Scientist: The target is a glutaredoxin domain-containing protein from Sar, possibly just one domain of it, with this sequence: MQKEIDANDVVVFANDWCPFCKKAVEALKTAEIDFKYIEVDGGMKSELLAKTGKTSVPQVFVKGQFVGGCNDGGMGGTLPLLRNGKIQEMLKA

The starting design is an 89-residue minibinder: SFEEEIEGKSFEEIVRMLREILEELERLFERVKGKPDERVEDIEEYIRYMKKSIRLVEEGRLDPREMYEEFEGQKEVIKEQIEEIEEEN

Predicted complex (target, then binder):
Amino acid sequence: MQKEIDANDVVVFANDWCPFCKKAVEALKTAEIDFKYIEVDGGMKSELLAKTGKTSVPQVFVKGQFVGGCNDGGMGGTLPLLRNGKIQEMLKA
Amino acid sequence: SFEEEIEGKSFEEIVRMLREILEELERLFERVKGKPDERVEDIEEYIRYMKKSIRLVEEGRLDPREMYEEFEGQKEVIKEQIEEIEEEN
């Protein structure tokens, strides 16, 4: 888990069938941001809980920082941080 | 932990637990239904997904234990969003 977070500018821990995950992924694609997609299984949920305090999906990391889920957690969530340009700013630094 | 909550439970017990989560979220959602907030539509879509998922579990097409773990994790997120929507509107 941590190796993927460290090796990729944007990592998305998600499940294909989750509506919130689809929304976050679609927003990243619309913003033309490349990301590493990781399908979450039960074992990974324990690791996510230990790392972020949440078992929900999605969980998104940018430049090693937990930015949140779709609209929640972390730095406030993927969608609001894309809307205000914060994720784009983090990627340029 | 989720594993401890569902250890030793029958298929029927887990399905009942899934329905209880759905019913709780439906009750809470009524408090924000119709408000002009984009998160309201997202929560409504997730509730429809929960209903479909329970039907698929009952048909033997989805794993009830995996669905319980998902629903429990998302329940807390959705409850927090509902509280935020109420506070902002």
């Amino acid at each position: 888990m941590q190796k993927e977070i460290d090796a990729n500018d944007v990592v998305v821990f998600a499940n294909d069938w989750c509506p919130f995950c689809k929304k976050a992924v679609e927003a990243l694609k619309t913003a033309e941001i490349d990301f590493k997609y990781i399908e979450v299984d039960g074992g990974m949920k324990s690791e996510l809980l230990a790392k972020t305090g949440k078992t929900s999906v999605p969980q998104v990391f940018v430049k090693g920082q937990f930015v949140g889920g779709c609209n929640d957690g972390g730095m406030g969530g993927t969608l609001p941080l894309l809307r205000n340009g914060k994720i784009q700013e983090m990627l340029k630094a | 932990s989720f594993e401890e909550e569902i250890e030793g439970k029958s298929f029927e017990e887990i399905v009942r637990m899934l329905r209880e989560i759905l019913e709780e979220l439906e009750r809470l959602f009524e408090r924000v239904k119709g408000k002009p907030d984009e998160r309201v539509e997202d929560i409504e879509e997730y509730i429809r997904y929960m209903k479909k998922s329970i039907r698929l579990v009952e048909e033997g097409r989805l794993d009830p234990r995996e669905m319980y773990e998902e629903f429990e994790g998302q329940k807390e997120v959705i409850k927090e969003q509902i509280e935020e929507i109420e506070e902002e509107n």

Where do the two meet?

Colleague: The structures and outcomes here all come from a structural model, so they are plausible predictions that no measurement has confirmed. The binder lays its second and third helices over an exposed hydrophobic patch, formed by target W17 in a loop and P19 and F20 in a helix. From helix 2, Y46 covers target P19 and F20, Y49 meets W17 and P19, and E45 rests on P19. Binder D42 and E38 form salt bridges with target K23 and R83, respectively.

From helix 3, E70 lies against target W17, I78 against F20 and V77 against D72, while Q74 hydrogen-bonds to the backbone of target V57. Binder F2, in a loop, touches target T55.

Scientist: Taking that as the baseline, what does Q74L do?

Colleague: It is predicted to weaken binding greatly. The glutamine sits against target S56 while bonding to the V57 backbone. Leucine has no amide to make that bond and may leave a polar backbone group buried without a partner. That is an inference, since the mutant cannot be placed reliably on the target.

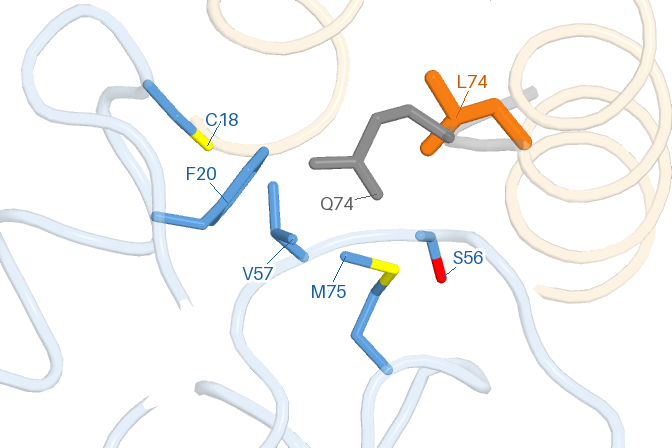
Q74L near target F20, S56 and V57, with the old side chain gray, the new one orange and target residues blue. Dashes in these pictures mark polar contacts in a single prediction; the description keeps to bonds found in a majority of the models.

Scientist: What about Y46L together with Q74F?

Colleague: The pair comes out behind in the prediction. It removes both the ring covering target P19 and F20 and the amide that reaches V57, and the docking becomes uncertain. Either loss could be responsible.

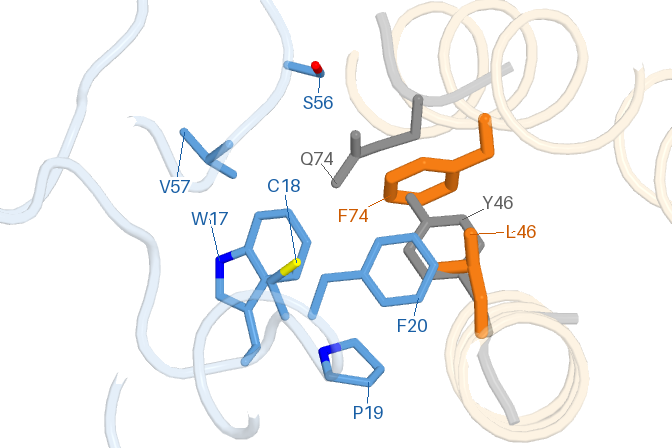
Y46L and Q74F with target P19, F20, S56 and V57.

Scientist: And E45L, on helix 2?

Colleague: That is expected to reduce affinity. Leucine might seem a natural partner for target P19, which the glutamate touches, yet no dependable complex emerges. The contact alone doesn't explain it, though the position may be exposed enough to prefer a charged tip.

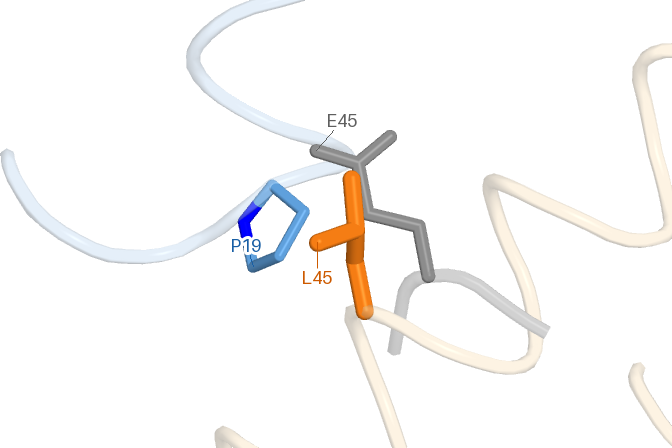
E45L beside target P19.

Scientist: How does D42Y fare?

Colleague: It is predicted to weaken binding. The aspartate lies against target F20 and K23 and pairs with the lysine's positive charge. Tyrosine is neutral and much bulkier, so it gives up the salt bridge and may crowd the site, although its placement is unresolved.

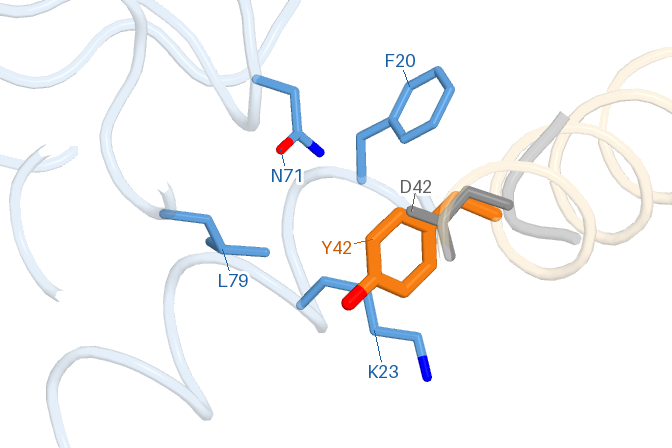
D42Y among target F20, K23 and N71.

Scientist: What happens with E38D?

Colleague: Predicted affinity is about the same, so the baseline stays. The shorter acid loses the salt bridge and only grazes target R83, and binder V77 leaves target D72. Meanwhile binder Q74 reaches target F20, Q81 bonds to the backbone of target N71, and E84 meets target G73. These gains may offset the losses.

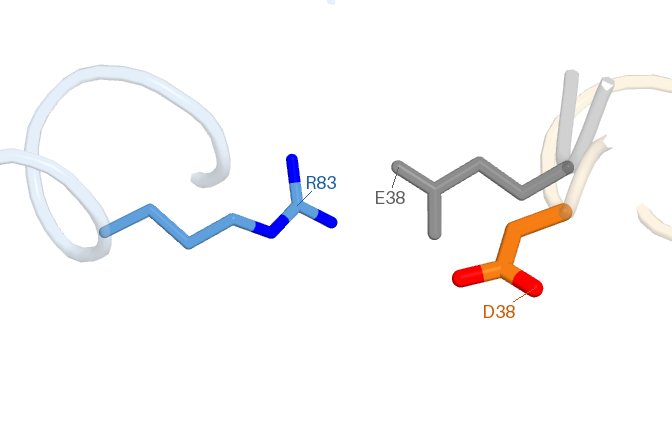
E38D and target R83.

Scientist: Suppose F2Y is combined with D42E.

Colleague: That mutant comes out behind in the prediction, with no clear binding position. One substitution adds a hydroxyl to the ring touching target T55, and the other lengthens the acid paired with target K23. The salt bridge may depend on reach as well as charge, but the two effects can't be separated.

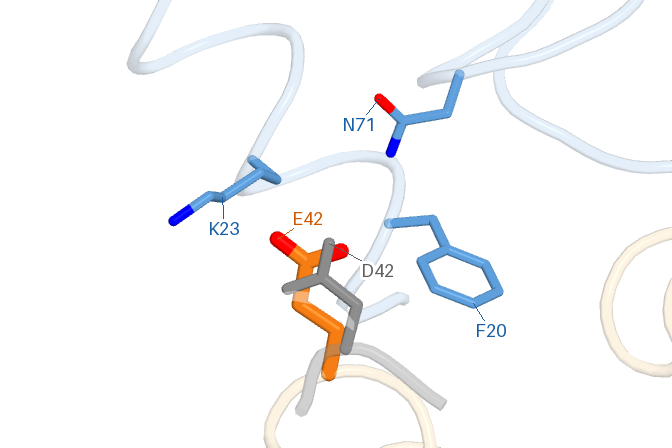
D42E with target F20, K23 and N71.

Scientist: And E45G with E69D?

Colleague: Affinity is expected to fall sharply. Glycine removes the side chain resting on target P19, while binder E69, on helix 3, only brushes target K45 to begin with. Glycine and aspartate both favor helices less than glutamate does, so the binding helices may suffer too. There is no trustworthy complex in which to check that.

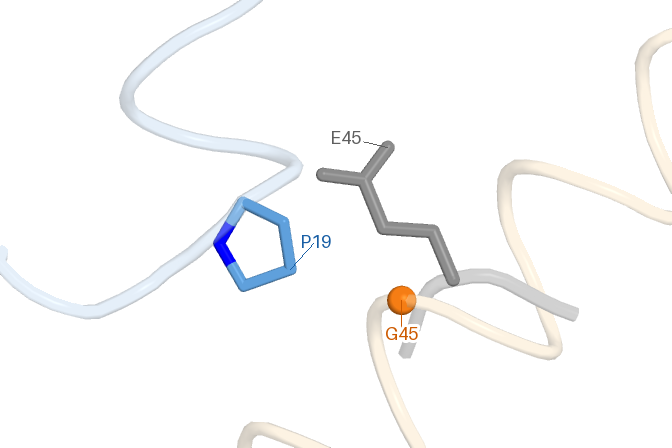
E45G next to target P19.

Scientist: What does Y49I do?

Colleague: It is predicted to weaken binding. The tyrosine spans target W17 and P19, both good partners for a flat aromatic face. Isoleucine is shorter and branches close to the backbone, so it probably cannot cover the same surface. Its bound arrangement remains uncertain.

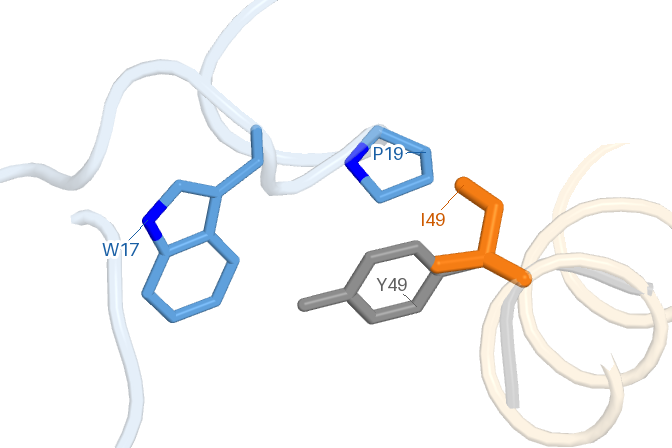
Y49I laid onto the earlier design's pose, with target W17 and P19.

Scientist: What about Q74F alone?

Colleague: It comes out behind in the prediction, again without a settled placement, so this substitution is costly even with binder Y46 intact. The penalty is smaller than for leucine, but neither side chain can hydrogen-bond to target V57, which points to the amide as the useful feature.

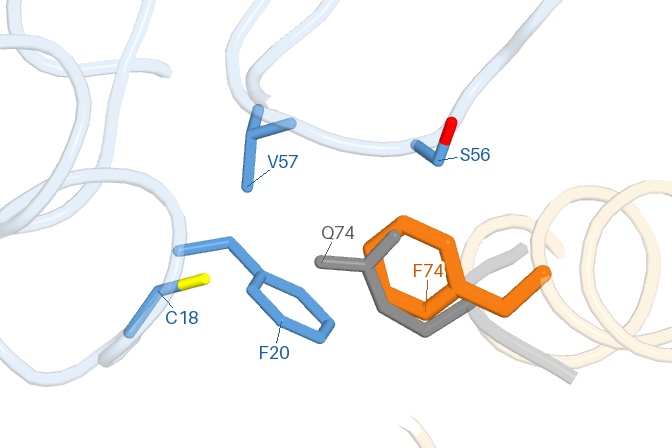
Q74F near target F20, S56 and V57.

Scientist: And E70H, on helix 3?

Colleague: This is expected to enhance affinity, and it becomes the baseline. The glutamate touches only target W17. Histidine keeps that contact and also lies against target K45, forming a hydrogen bond with it. A ring with polar nitrogens plausibly suits a spot between a tryptophan and a lysine.

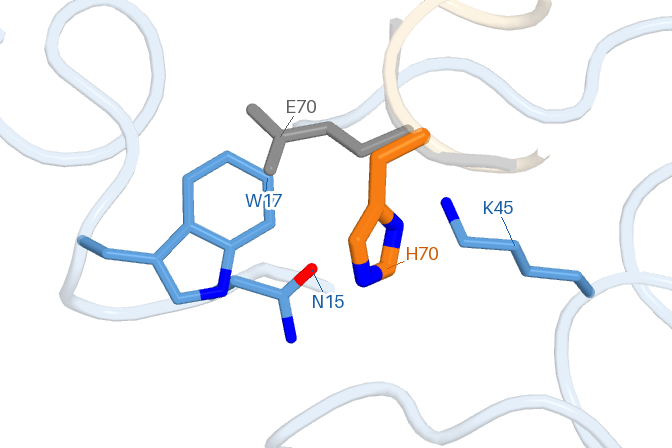
E70H with target N15, W17 and K45.

Scientist: On that background, what do Y49F and G73A in the binder do?

Colleague: Together they are predicted to strengthen binding, and both carry forward. In the E70H baseline, binder Y49 touches only target W17, whereas phenylalanine reaches P19 too. The alanine on helix 3 settles against target S56, which glycine hardly reaches, and it may also steady the helix.

Elsewhere, binder E69 and E80 gain salt bridges to target K45 and K54, respectively. Binder H70 loses its hydrogen bond to target K45, and D42 its contact with target F20. Neither substitution can take the credit alone.

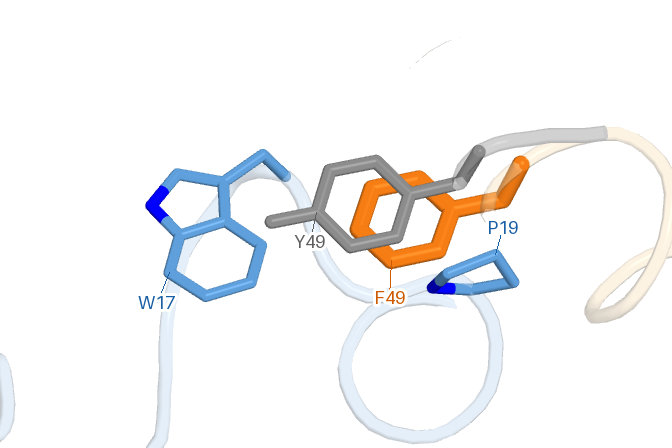
Y49F beside target W17 and P19.

Scientist: What about R39E, on helix 2?

Colleague: It comes out far behind in the prediction. Both side chains rest against target N71, so the contacts don't account for the drop. One possibility is electrostatic: the new acid adjoins binder E38 and D42, and the target has its own acid, D72, next to N71.

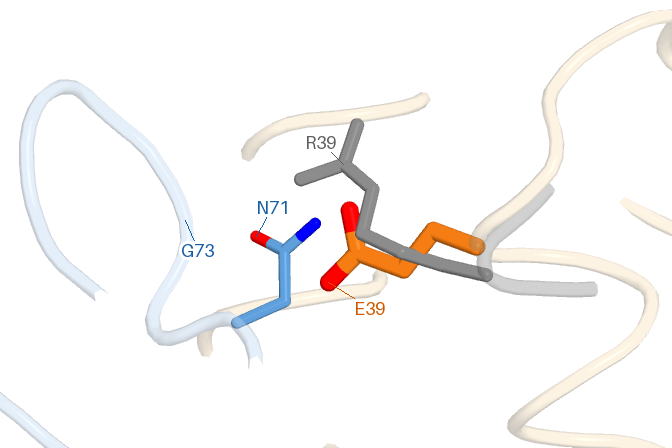
R39E near target N71 and G73.

Scientist: And R39K, E45R and E69I together?

Colleague: They are expected to reduce affinity severely, and the model finds no convincing fit. Lysine keeps the positive charge by target N71, but isoleucine cannot form the salt bridge to target K45. Binder R45 reverses the charge beside target P19 and might repel K23. The blame could be shared.

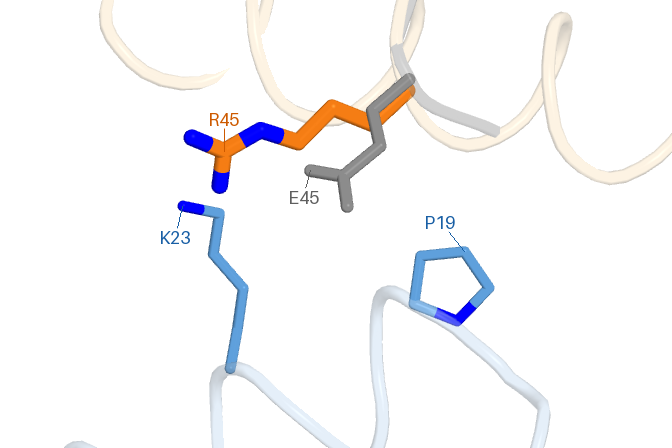
E45R overlaid on the earlier design's pose, with target P19 and K23.

Scientist: How about D42T, E45M and F49L?

Colleague: That combination is predicted to weaken binding greatly. It removes the charge paired with target K23, the acid beside P19, and the ring covering W17 and P19. The mutant's position is uncertain and no single cause stands out, though the result agrees with the earlier single substitutions at these sites.

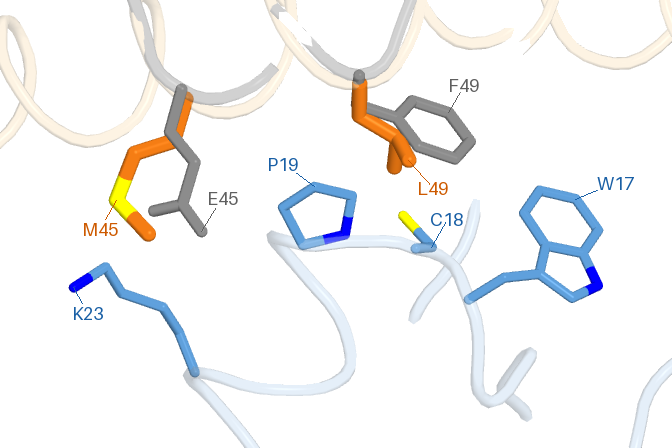
F49L and E45M placed on the earlier design's pose, with target W17, P19 and K23.

Scientist: What do L62R, Q81L and E84N do?

Colleague: They come out ahead in the prediction, and all three join the baseline. On helix 3, Q81 only skims target F20 and N71, while leucine sits firmly against both, extending the hydrophobic cover over F20. That is an appealing explanation, but the substitution isn't isolated. Binder positions 62, in a loop, and 84, on helix 3, make no lasting target contact before or after. The gain comes even though binder E80 loses its salt bridge to target K54 and ends up near the like-charged target D72.

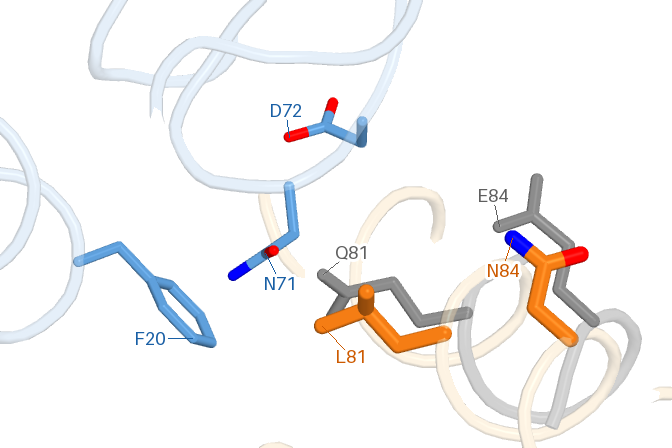
Q81L and E84N with target F20, N71 and D72.

Scientist: And E58K?

Colleague: Expected affinity is essentially unchanged, and the substitution isn't kept. This helix 2 position stays clear of the target with either residue, which probably explains why it tolerates a charge reversal.

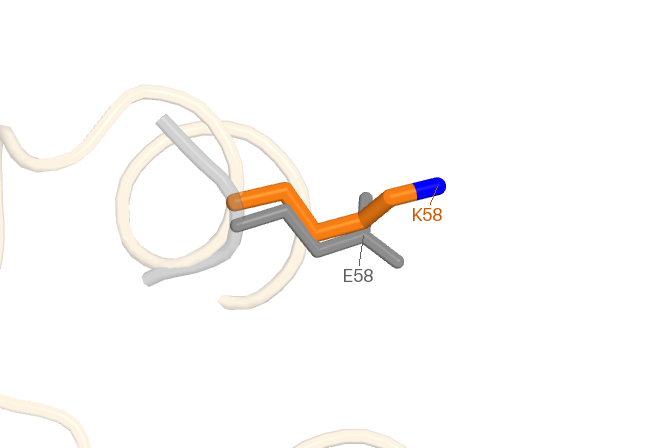
E58K, with no target residue close enough to draw.

Scientist: What about M50A, also on helix 2?

Colleague: It is predicted to strengthen binding and becomes the baseline. Neither methionine nor alanine holds a contact with the target, so the effect seems indirect. Binder E80 gains a hydrogen bond to the backbone of target G73. A smaller side chain may let the helices settle differently, but the contacts don't establish that.

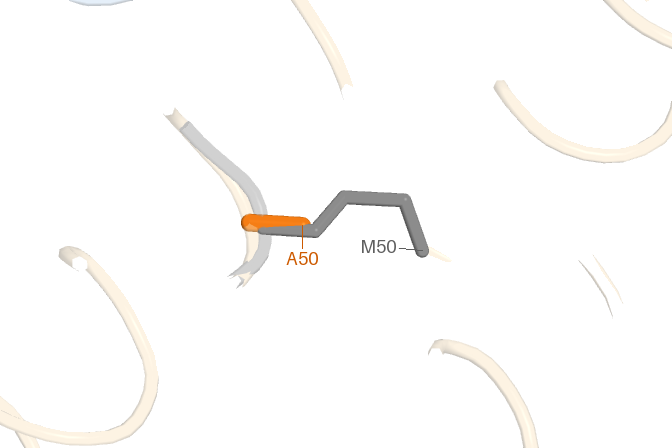
M50A, with no target residue within drawing range.

Scientist: Which design comes out best overall?

Colleague: That one, which is far ahead of the start in the prediction and has a confidently modelled interface. It carries Y49F, M50A, L62R, E70H, G73A, Q81L and E84N: SFEEEIEGKSFEEIVRMLREILEELERLFERVKGKPDERVEDIEEYIRFAKKSIRLVEEGRRDPREMYEHFEAQKEVIKELIENIEEEN

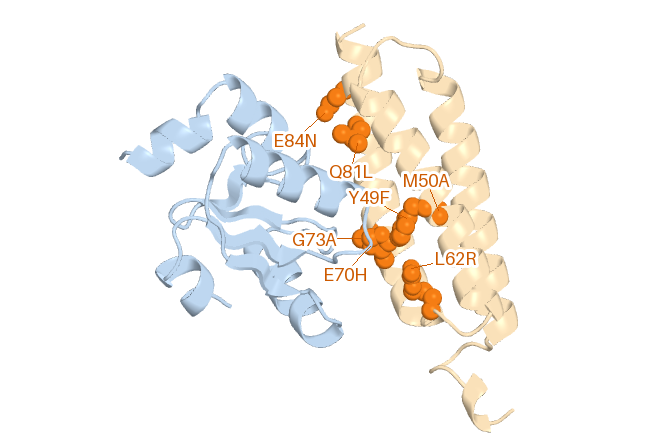
The whole final complex, with the target pale blue, the binder pale orange and side chains that differ from the start as orange spheres.

Scientist: So what does this target want from a binder?

Colleague: The predictions favor rings and hydrophobic side chains over target W17, P19 and F20. Binder F49 and H70, joined by M67, surround the tryptophan, Y46 covers the proline and phenylalanine, and I78 and L81 add to the cover on F20. Along the target's loops, binder A73 rests on S56 and V77 on D72. Of the retained substitutions, only H70 and the indirectly acting A50 have individual support.

They also favor particular polar residues around that patch: binder Q74 for the backbone of target V57, D42 for target K23, E45 beside target P19, and R39 beside target N71. The salt bridge from binder E38 to target R83 looks more negotiable.

On the binder, the changes to avoid are hydrophobic replacements for Q74, D42 or E45, an aliphatic side chain at 49, and an acid at 39. Added hydrophobic surface seems most promising where it extends the covered patch without displacing a side chain that already makes a hydrogen bond or salt bridge.